User: The target is a SiaC family regulatory phosphoprotein domain-containing protein from unclassified Bacteroidota, possibly just one domain of it: MENFEIIAKPGSHFKPSVKLVADTGECEIDGESYIEETAQFYQPIYDWLVEYMKTKKPLLFNFKLSYVNTSSSKHILFILRLLKQYSEDGNNVITNWFIEKGDMDTVEDVEDYMIITGLKIKIIKV

The starting binder is a nanobody, numbered sequentially along its chain: QVQLQESGGGLVQAGGSLRLSCTASGRTFSSLVMGWFRQAPGKDREFVAAIGRSGELLDNAGSVKGRFTISRDNAKNTVYLQMNSLKPEDTAVYYCAAWRLVLWSPGSNPAYWGQGTQVTVSS

Predicted complex (target, then binder):
């Protein structure tokens, strides 16, 4: 299977950068998500993850999202549910969320994600 | 956790306008979906409108579409309901409501409720 990548333009506030690496299972979403057509943006990420998960290889997902609008939040939740299911199936999953010091809104969002999904997410203050 | 306080209710003649406000106490306002419900005498509480963290309209009831506008001011921890072209059937107690952002979905129950403010539309 192939890697998946979206490179956001510098200064873009609407679409995050995405990097999904098939050989290592290292995945990253970086930036801000203000996307209005969120299903179109997130569907390829979801499809890639489902295909990768058939390999049963270790998965590392790094969230570097500093802002997520309401529509995008539903898609983030779907990704986290996939990661939780993969972990419950006995696979190695590591999930990190990088948060700027003082950003308590994002901390509260991530804590809610952990409650609703049961997924362990490591908060890394930067 | 989150406490909601409505204001702006009252008596208004049919065809008139009214703006409701609701202030939220708590550090999580930007992590809330805000909304309004209403309950007419003898009827079930019904959904009116909901607004996302960035001010995006998430839904509104068909009966108020085009007449009511929900908005929010995150700097003031406040959500508004602008009610125009009011009809006697809009008479109800209006409740401010909130969902935690991550837990919101269409049709889900709010986690937090205000005390309600009476709106009476005279014919």

Where does it sit?

Model: The site comprises the target's loop residues Y67, V68 and N69, the helical T70, S71, S73 and K74, and a largely acidic helical patch of D105, E108, D109, D112, Y113 and I116. The nanobody's CDR1 faces the acids, CDR2 meets the loop and T70, and CDR3 reaches from T70 to I116. Nothing is measured in a lab: the structures are computed, and each outcome is a model's judgement of the interface. Every design is built on the best so far, the working design, and compared with it.

User: What happens with the replacements G52Q and R100N?

Model: Predicted binding is much weaker. G52 in CDR2 lies just within reach of the target's T70, while R100 in CDR3 forms a salt bridge with the target's D112. Glutamine may crowd the first spot, and asparagine lacks the charge for the second. The model cannot place this variant reliably, so both explanations are inferences.

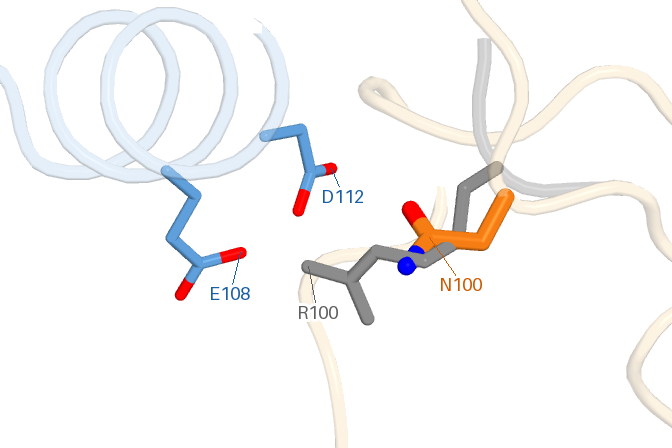
R100N near target E108 and D112, overlaid on the earlier pose, with the old side chain gray, the new one orange and target residues blue. These views use one predicted model apiece and draw its polar contacts as dashes; some don't hold up in repeat predictions, and the text doesn't count them.

User: What about V102L with S105G?

Model: That design is less likely to bind, by the model. V102 in CDR3 rests against the target's D109, D112 and Y113, and the binder's S105 only grazes target K74. Leucine may fit valine's space poorly, or glycine may loosen the loop, but there is no dependable pose to check.

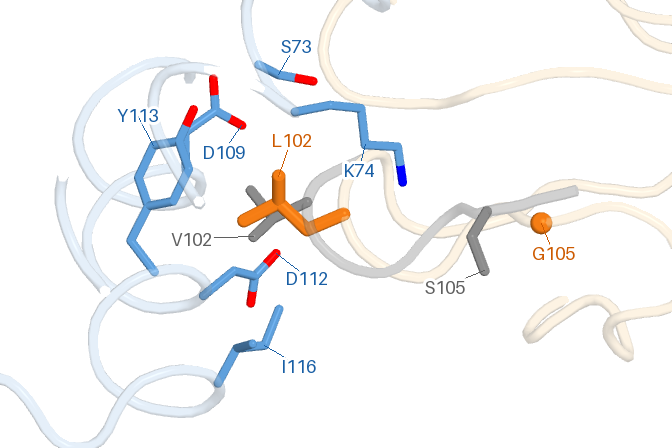
V102L and S105G with target K74, D109, D112, Y113 and I116.

User: And R27L with R53D?

Model: Predicted binding weakens sharply. R27 in CDR1 only brushes the target's E108, but R53 in CDR2 does a lot: it lies against target Y67 and N69, hydrogen-bonds to the V68 backbone and forms a salt bridge with D109. The new pose is uncertain, though an aspartate would plausibly repel D109.

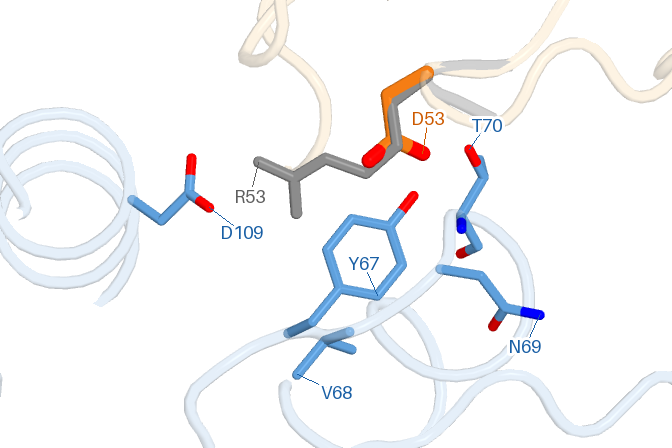
R53D, overlaid on the earlier pose, beside target Y67 to T70 and D109.

User: How do T28V and S54T fare?

Model: The model rates binding less likely. In CDR1, V28 presses against the target's D105 and E108, where threonine hardly reached E108. In CDR2, T54 trades serine's hydrogen bond to target Y67 for packing against Y34 and N69. The binder's S31 also loses its bond to the target's D105 backbone. The added packing may not repay the lost polar contacts.

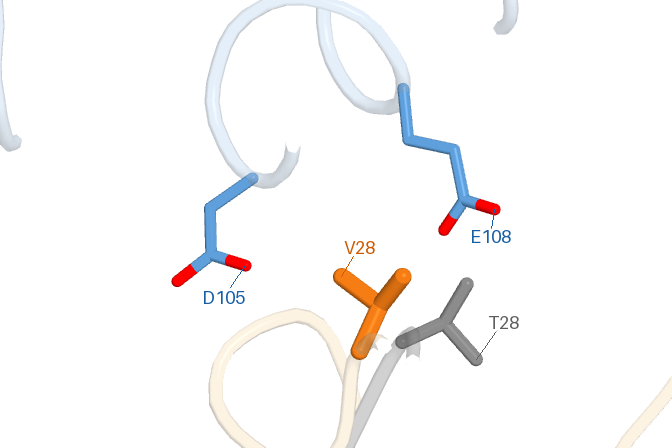
T28V beside target D105 and E108.

User: What do T28S and L101R do?

Model: They make predicted binding far weaker. The binder's T28 is peripheral, whereas L101 in CDR3 sits against the target's T70 in the middle of the site. A long, charged arginine may be hard to accommodate there, although no trustworthy pose emerges and the two replacements are not separated.

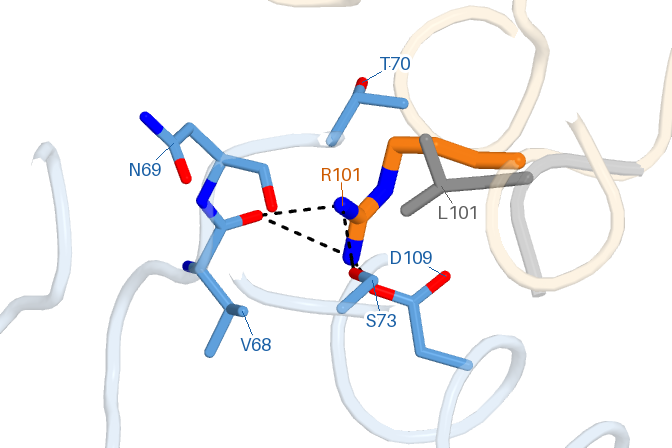
L101R among target V68, N69, T70, S73 and D109.

User: What comes of R53I and S105D?

Model: Predicted binding is about unchanged. I53 keeps the packing on target Y67 and N69 and the backbone bond to T70, but loses arginine's links to V68 and D109. The binder's S31 loses both its hydrogen bonds too. Meanwhile, the new CDR3 aspartate forms a salt bridge with target K74, which serine only grazed. Gains and losses may cancel, and the starting sequence remains the working design.

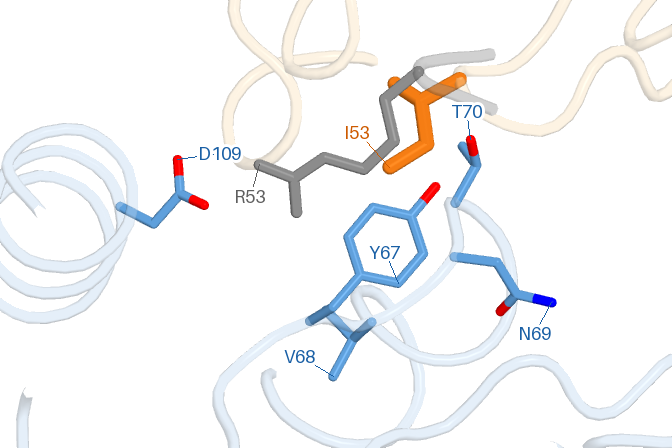
R53I beside target Y67 to T70 and D109.

User: How about S30R with E56A?

Model: This pair lowers the modelled likelihood of binding. S30 in CDR1 hydrogen-bonds to the target's D105, and E56 in CDR2 bonds to target T70, including its backbone. Alanine's side chain cannot make such bonds, and arginine may be too long to stand in for serine. The variant's own contacts cannot be read reliably.

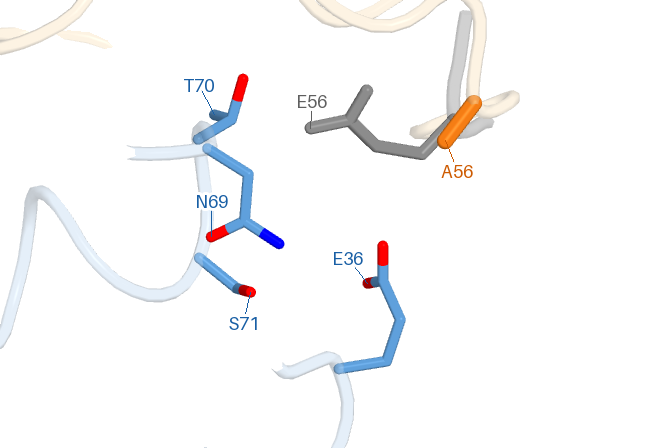
E56A near target E36, N69, T70 and S71.

User: And R27Q with R53S?

Model: Predicted binding is weaker. Q27 skims the target's E108 just as arginine does. S53 hydrogen-bonds to target T70 but gives up Y67, V68, N69 and D109, and the binder's S30 and S31 lose their bonds. Binder R100 gains a salt bridge to target E108, apparently not enough. Comparison with isoleucine suggests that bulk against the target loop matters at 53, though the accompanying replacements differ.

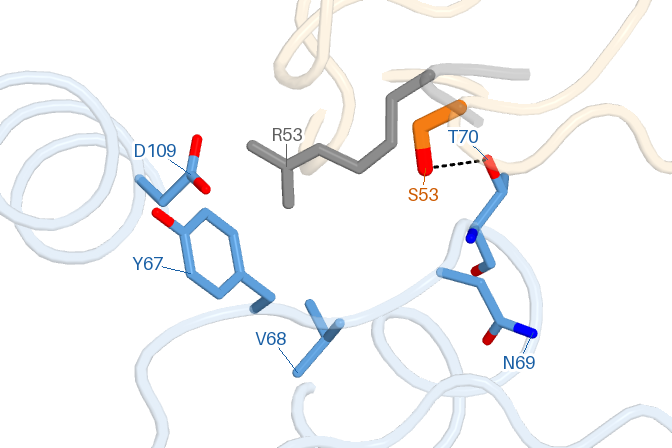
R53S beside target Y67 to T70 and D109.

User: What is the effect of S31T and S54G?

Model: The design is more likely to bind, by the model, and becomes the working design. In CDR1, S31 hydrogen-bonds to the target's D109 and D105 backbone; T31 instead nestles against D105 and E108 and bonds to E108. Threonine keeps a hydroxyl while adding a methyl for packing. G54 gives up serine's bond to target Y67 and scarcely contacts it, perhaps letting CDR2 turn more easily. Either replacement could be responsible.

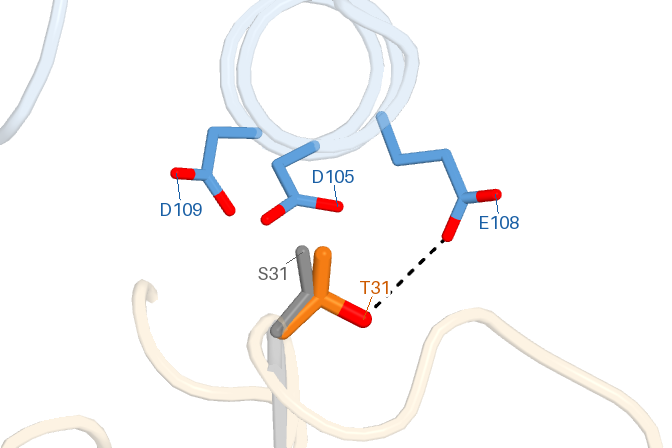
S31T against target D105, E108 and D109.

User: From there, what about G54S and V102I?

Model: Binding is predicted to be much weaker. The restored S54 only skims the target's Y34, Y67 and N69, without regaining its hydrogen bond. I102 keeps target D112 and Y113 but exchanges D109 for I116, and the binder's T31 loses hold of target E108. As with leucine, a side chain larger than valine may sit awkwardly here.

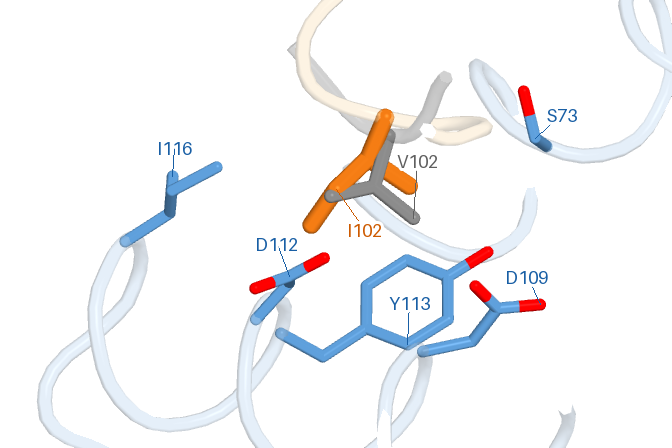
V102I among target S73, D109, D112, Y113 and I116.

User: What happens with S30R and G52V?

Model: By the model, binding becomes far less likely, and no pose is convincing. The binder loses the serine that bonds to target D105 and gains a branched side chain beside target T70. Glycine's faint contact there could mean there is little room to spare.

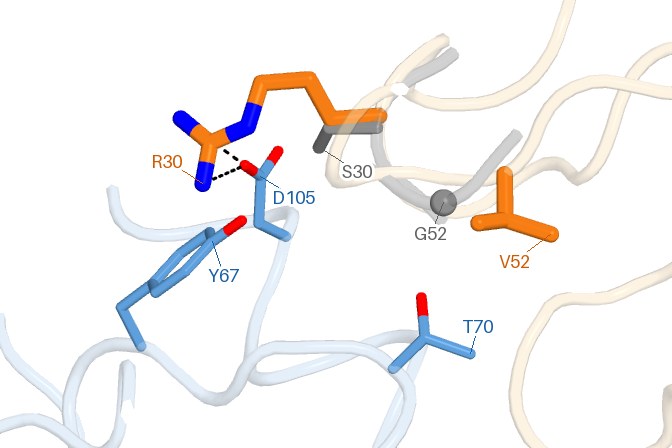
S30R and G52V with target Y67, T70 and D105.

User: And S30R with G52R?

Model: Predicted binding again falls steeply, with no reliable placement. Extra positive charge might seem suited to an acidic site, but arginine at binder position 52 would have to fit beside the target's T70. Crowding is plausible, although S30R, shared with the previous design, may contribute.

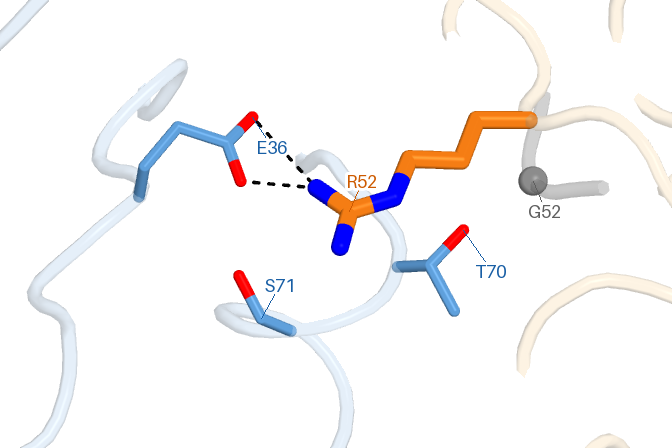
G52R near target E36, T70 and S71.

User: What do L58Y and L101N give?

Model: Much stronger predicted binding, so both are carried into the working design alongside T31 and G54. Both leucines pack against the target's T70. N101 keeps that packing and adds a hydrogen bond, while Y58 in CDR2 only brushes target T70 and S71. Binder R53 and E56 both gain contact with target N69, although R27 and T28 lose polar links to target D112 and E108. A closer polar fit around N69 and T70 may explain the gain, but neither replacement is tested alone.

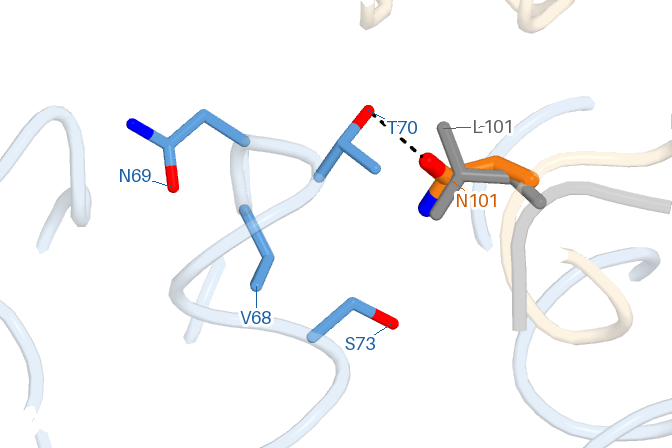
L101N among target V68, N69, T70 and S73.

User: How do T31S and E56K compare with that?

Model: They leave the design far less likely to bind, by the model. The binder's E56 now lies against target N69, T70 and S71, hydrogen-bonding to N69 and the backbone of the other two. K56 abandons all of this and touches target E36 instead. Lysine cannot accept hydrogen bonds as a carboxylate does, which probably matters. Binder S31 also loses most of threonine's contact with target D105.

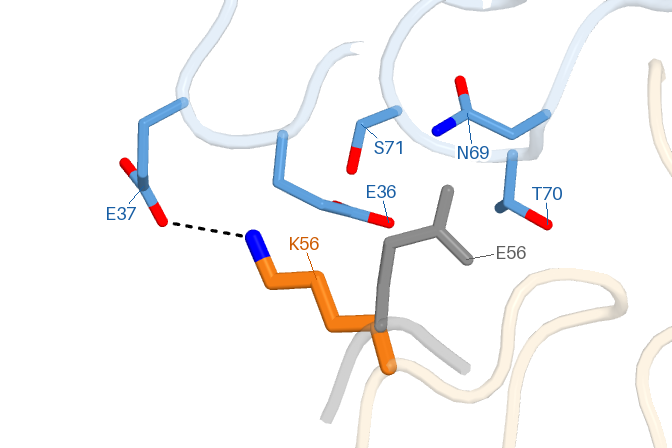
E56K near target E36, E37, N69, T70 and S71.

User: What about E56T and N101A?

Model: A large drop in predicted binding follows. Both replacements alter binder side chains that hydrogen-bond to the target's T70. Threonine is shorter than glutamate and uncharged, and alanine has no amide. Those bonds are presumably lost, but the model offers no firm pose.

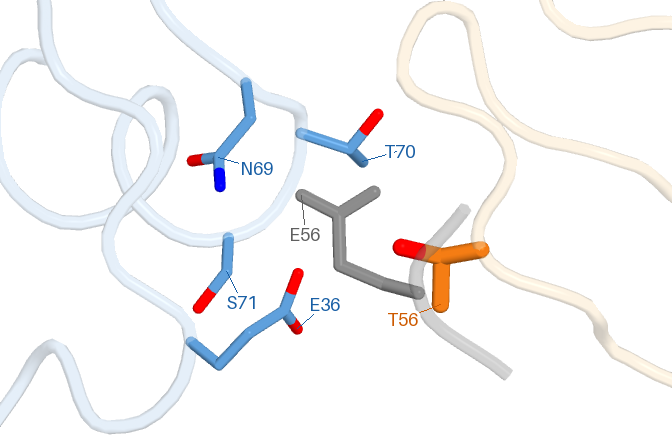
E56T near target E36, N69, T70 and S71.

User: And T28R with N101T?

Model: The model makes binding much less likely. R28 goes from threonine's slight contact to packing on the target's M104, D105 and E108, with a salt bridge to D105, and other CDR1 residues gain bonds too. But T101 only packs on target T70, without asparagine's hydrogen bond, while binder E56 loses its bonds to target N69 and S71. Gains on the acidic patch seem unable to offset losses around T70.

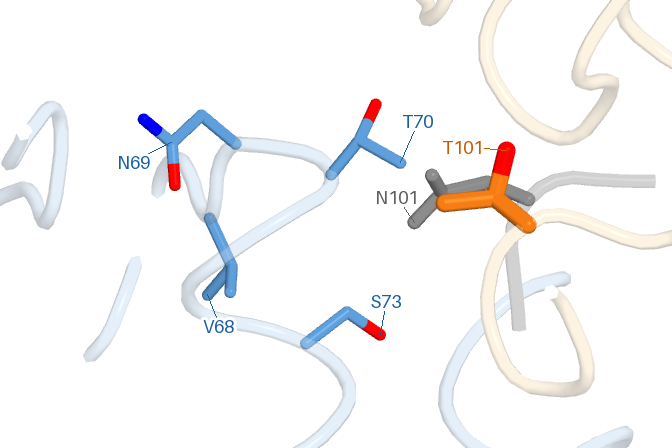
N101T among target V68, N69, T70 and S73.

User: What happens with G52P and R100H?

Model: Predicted binding is far weaker, and the placement is uncertain. Proline restricts the CDR2 backbone beside the target's T70. Histidine is shorter than arginine and mostly neutral, so it is unlikely to keep the salt bridge to target D112. Either could account for the result.

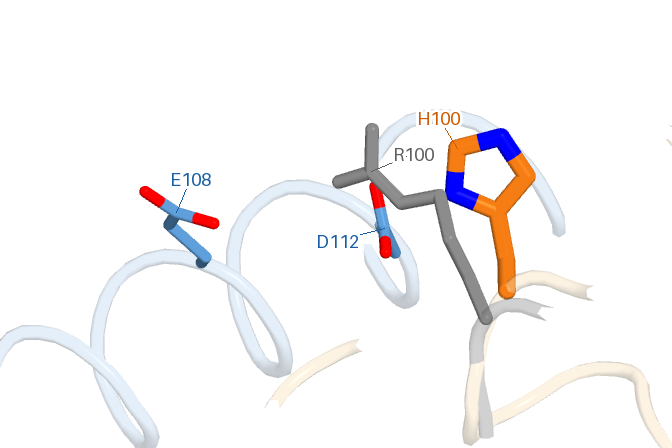
R100H near target E108 and D112.

User: Which design is best overall?

Model: The one carrying S31T, S54G, L58Y and L101N, which has a confidently modelled interface and much stronger predicted binding than the start: QVQLQESGGGLVQAGGSLRLSCTASGRTFSTLVMGWFRQAPGKDREFVAAIGRGGELYDNAGSVKGRFTISRDNAKNTVYLQMNSLKPEDTAVYYCAAWRNVLWSPGSNPAYWGQGTQVTVSS

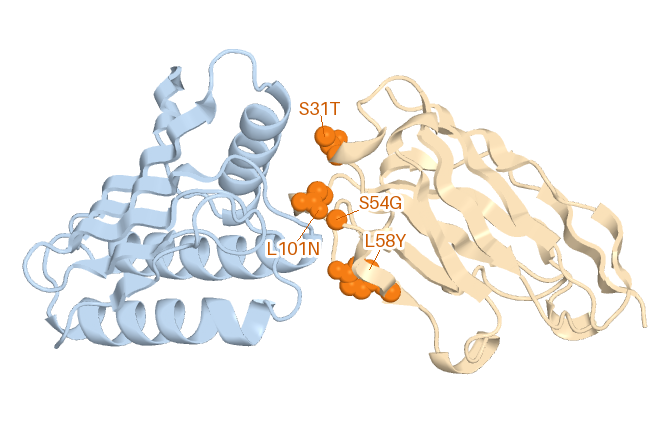
The final complex, with the target pale blue, the binder pale orange and the side chains that differ from the start as orange spheres.

User: So what does this target want from a binder?

Model: The predictions favor a close polar fit around the target's N69, T70 and S71, supplied by glutamate at binder position 56 and asparagine at 101, with tyrosine at 58 alongside. Binder position 53 suits a large side chain against target Y67 and N69, and arginine also reaches D109.

On the target's acidic patch, they favor binder T31 against D105, R100 paired with D112, and a compact V102 against D109, D112 and Y113. Binder L103 covers target I116, and the backbones of V102 and W104 bond to target K74.

They favor glycine at binder positions 52 and 54, and point away from aspartate or serine at 53, replacing E56 or R100, enlarging V102, and adding arginine at 28, 30 or 101 simply because the site is acidic. Since every replacement comes in a pair, these preferences for single positions remain inferences.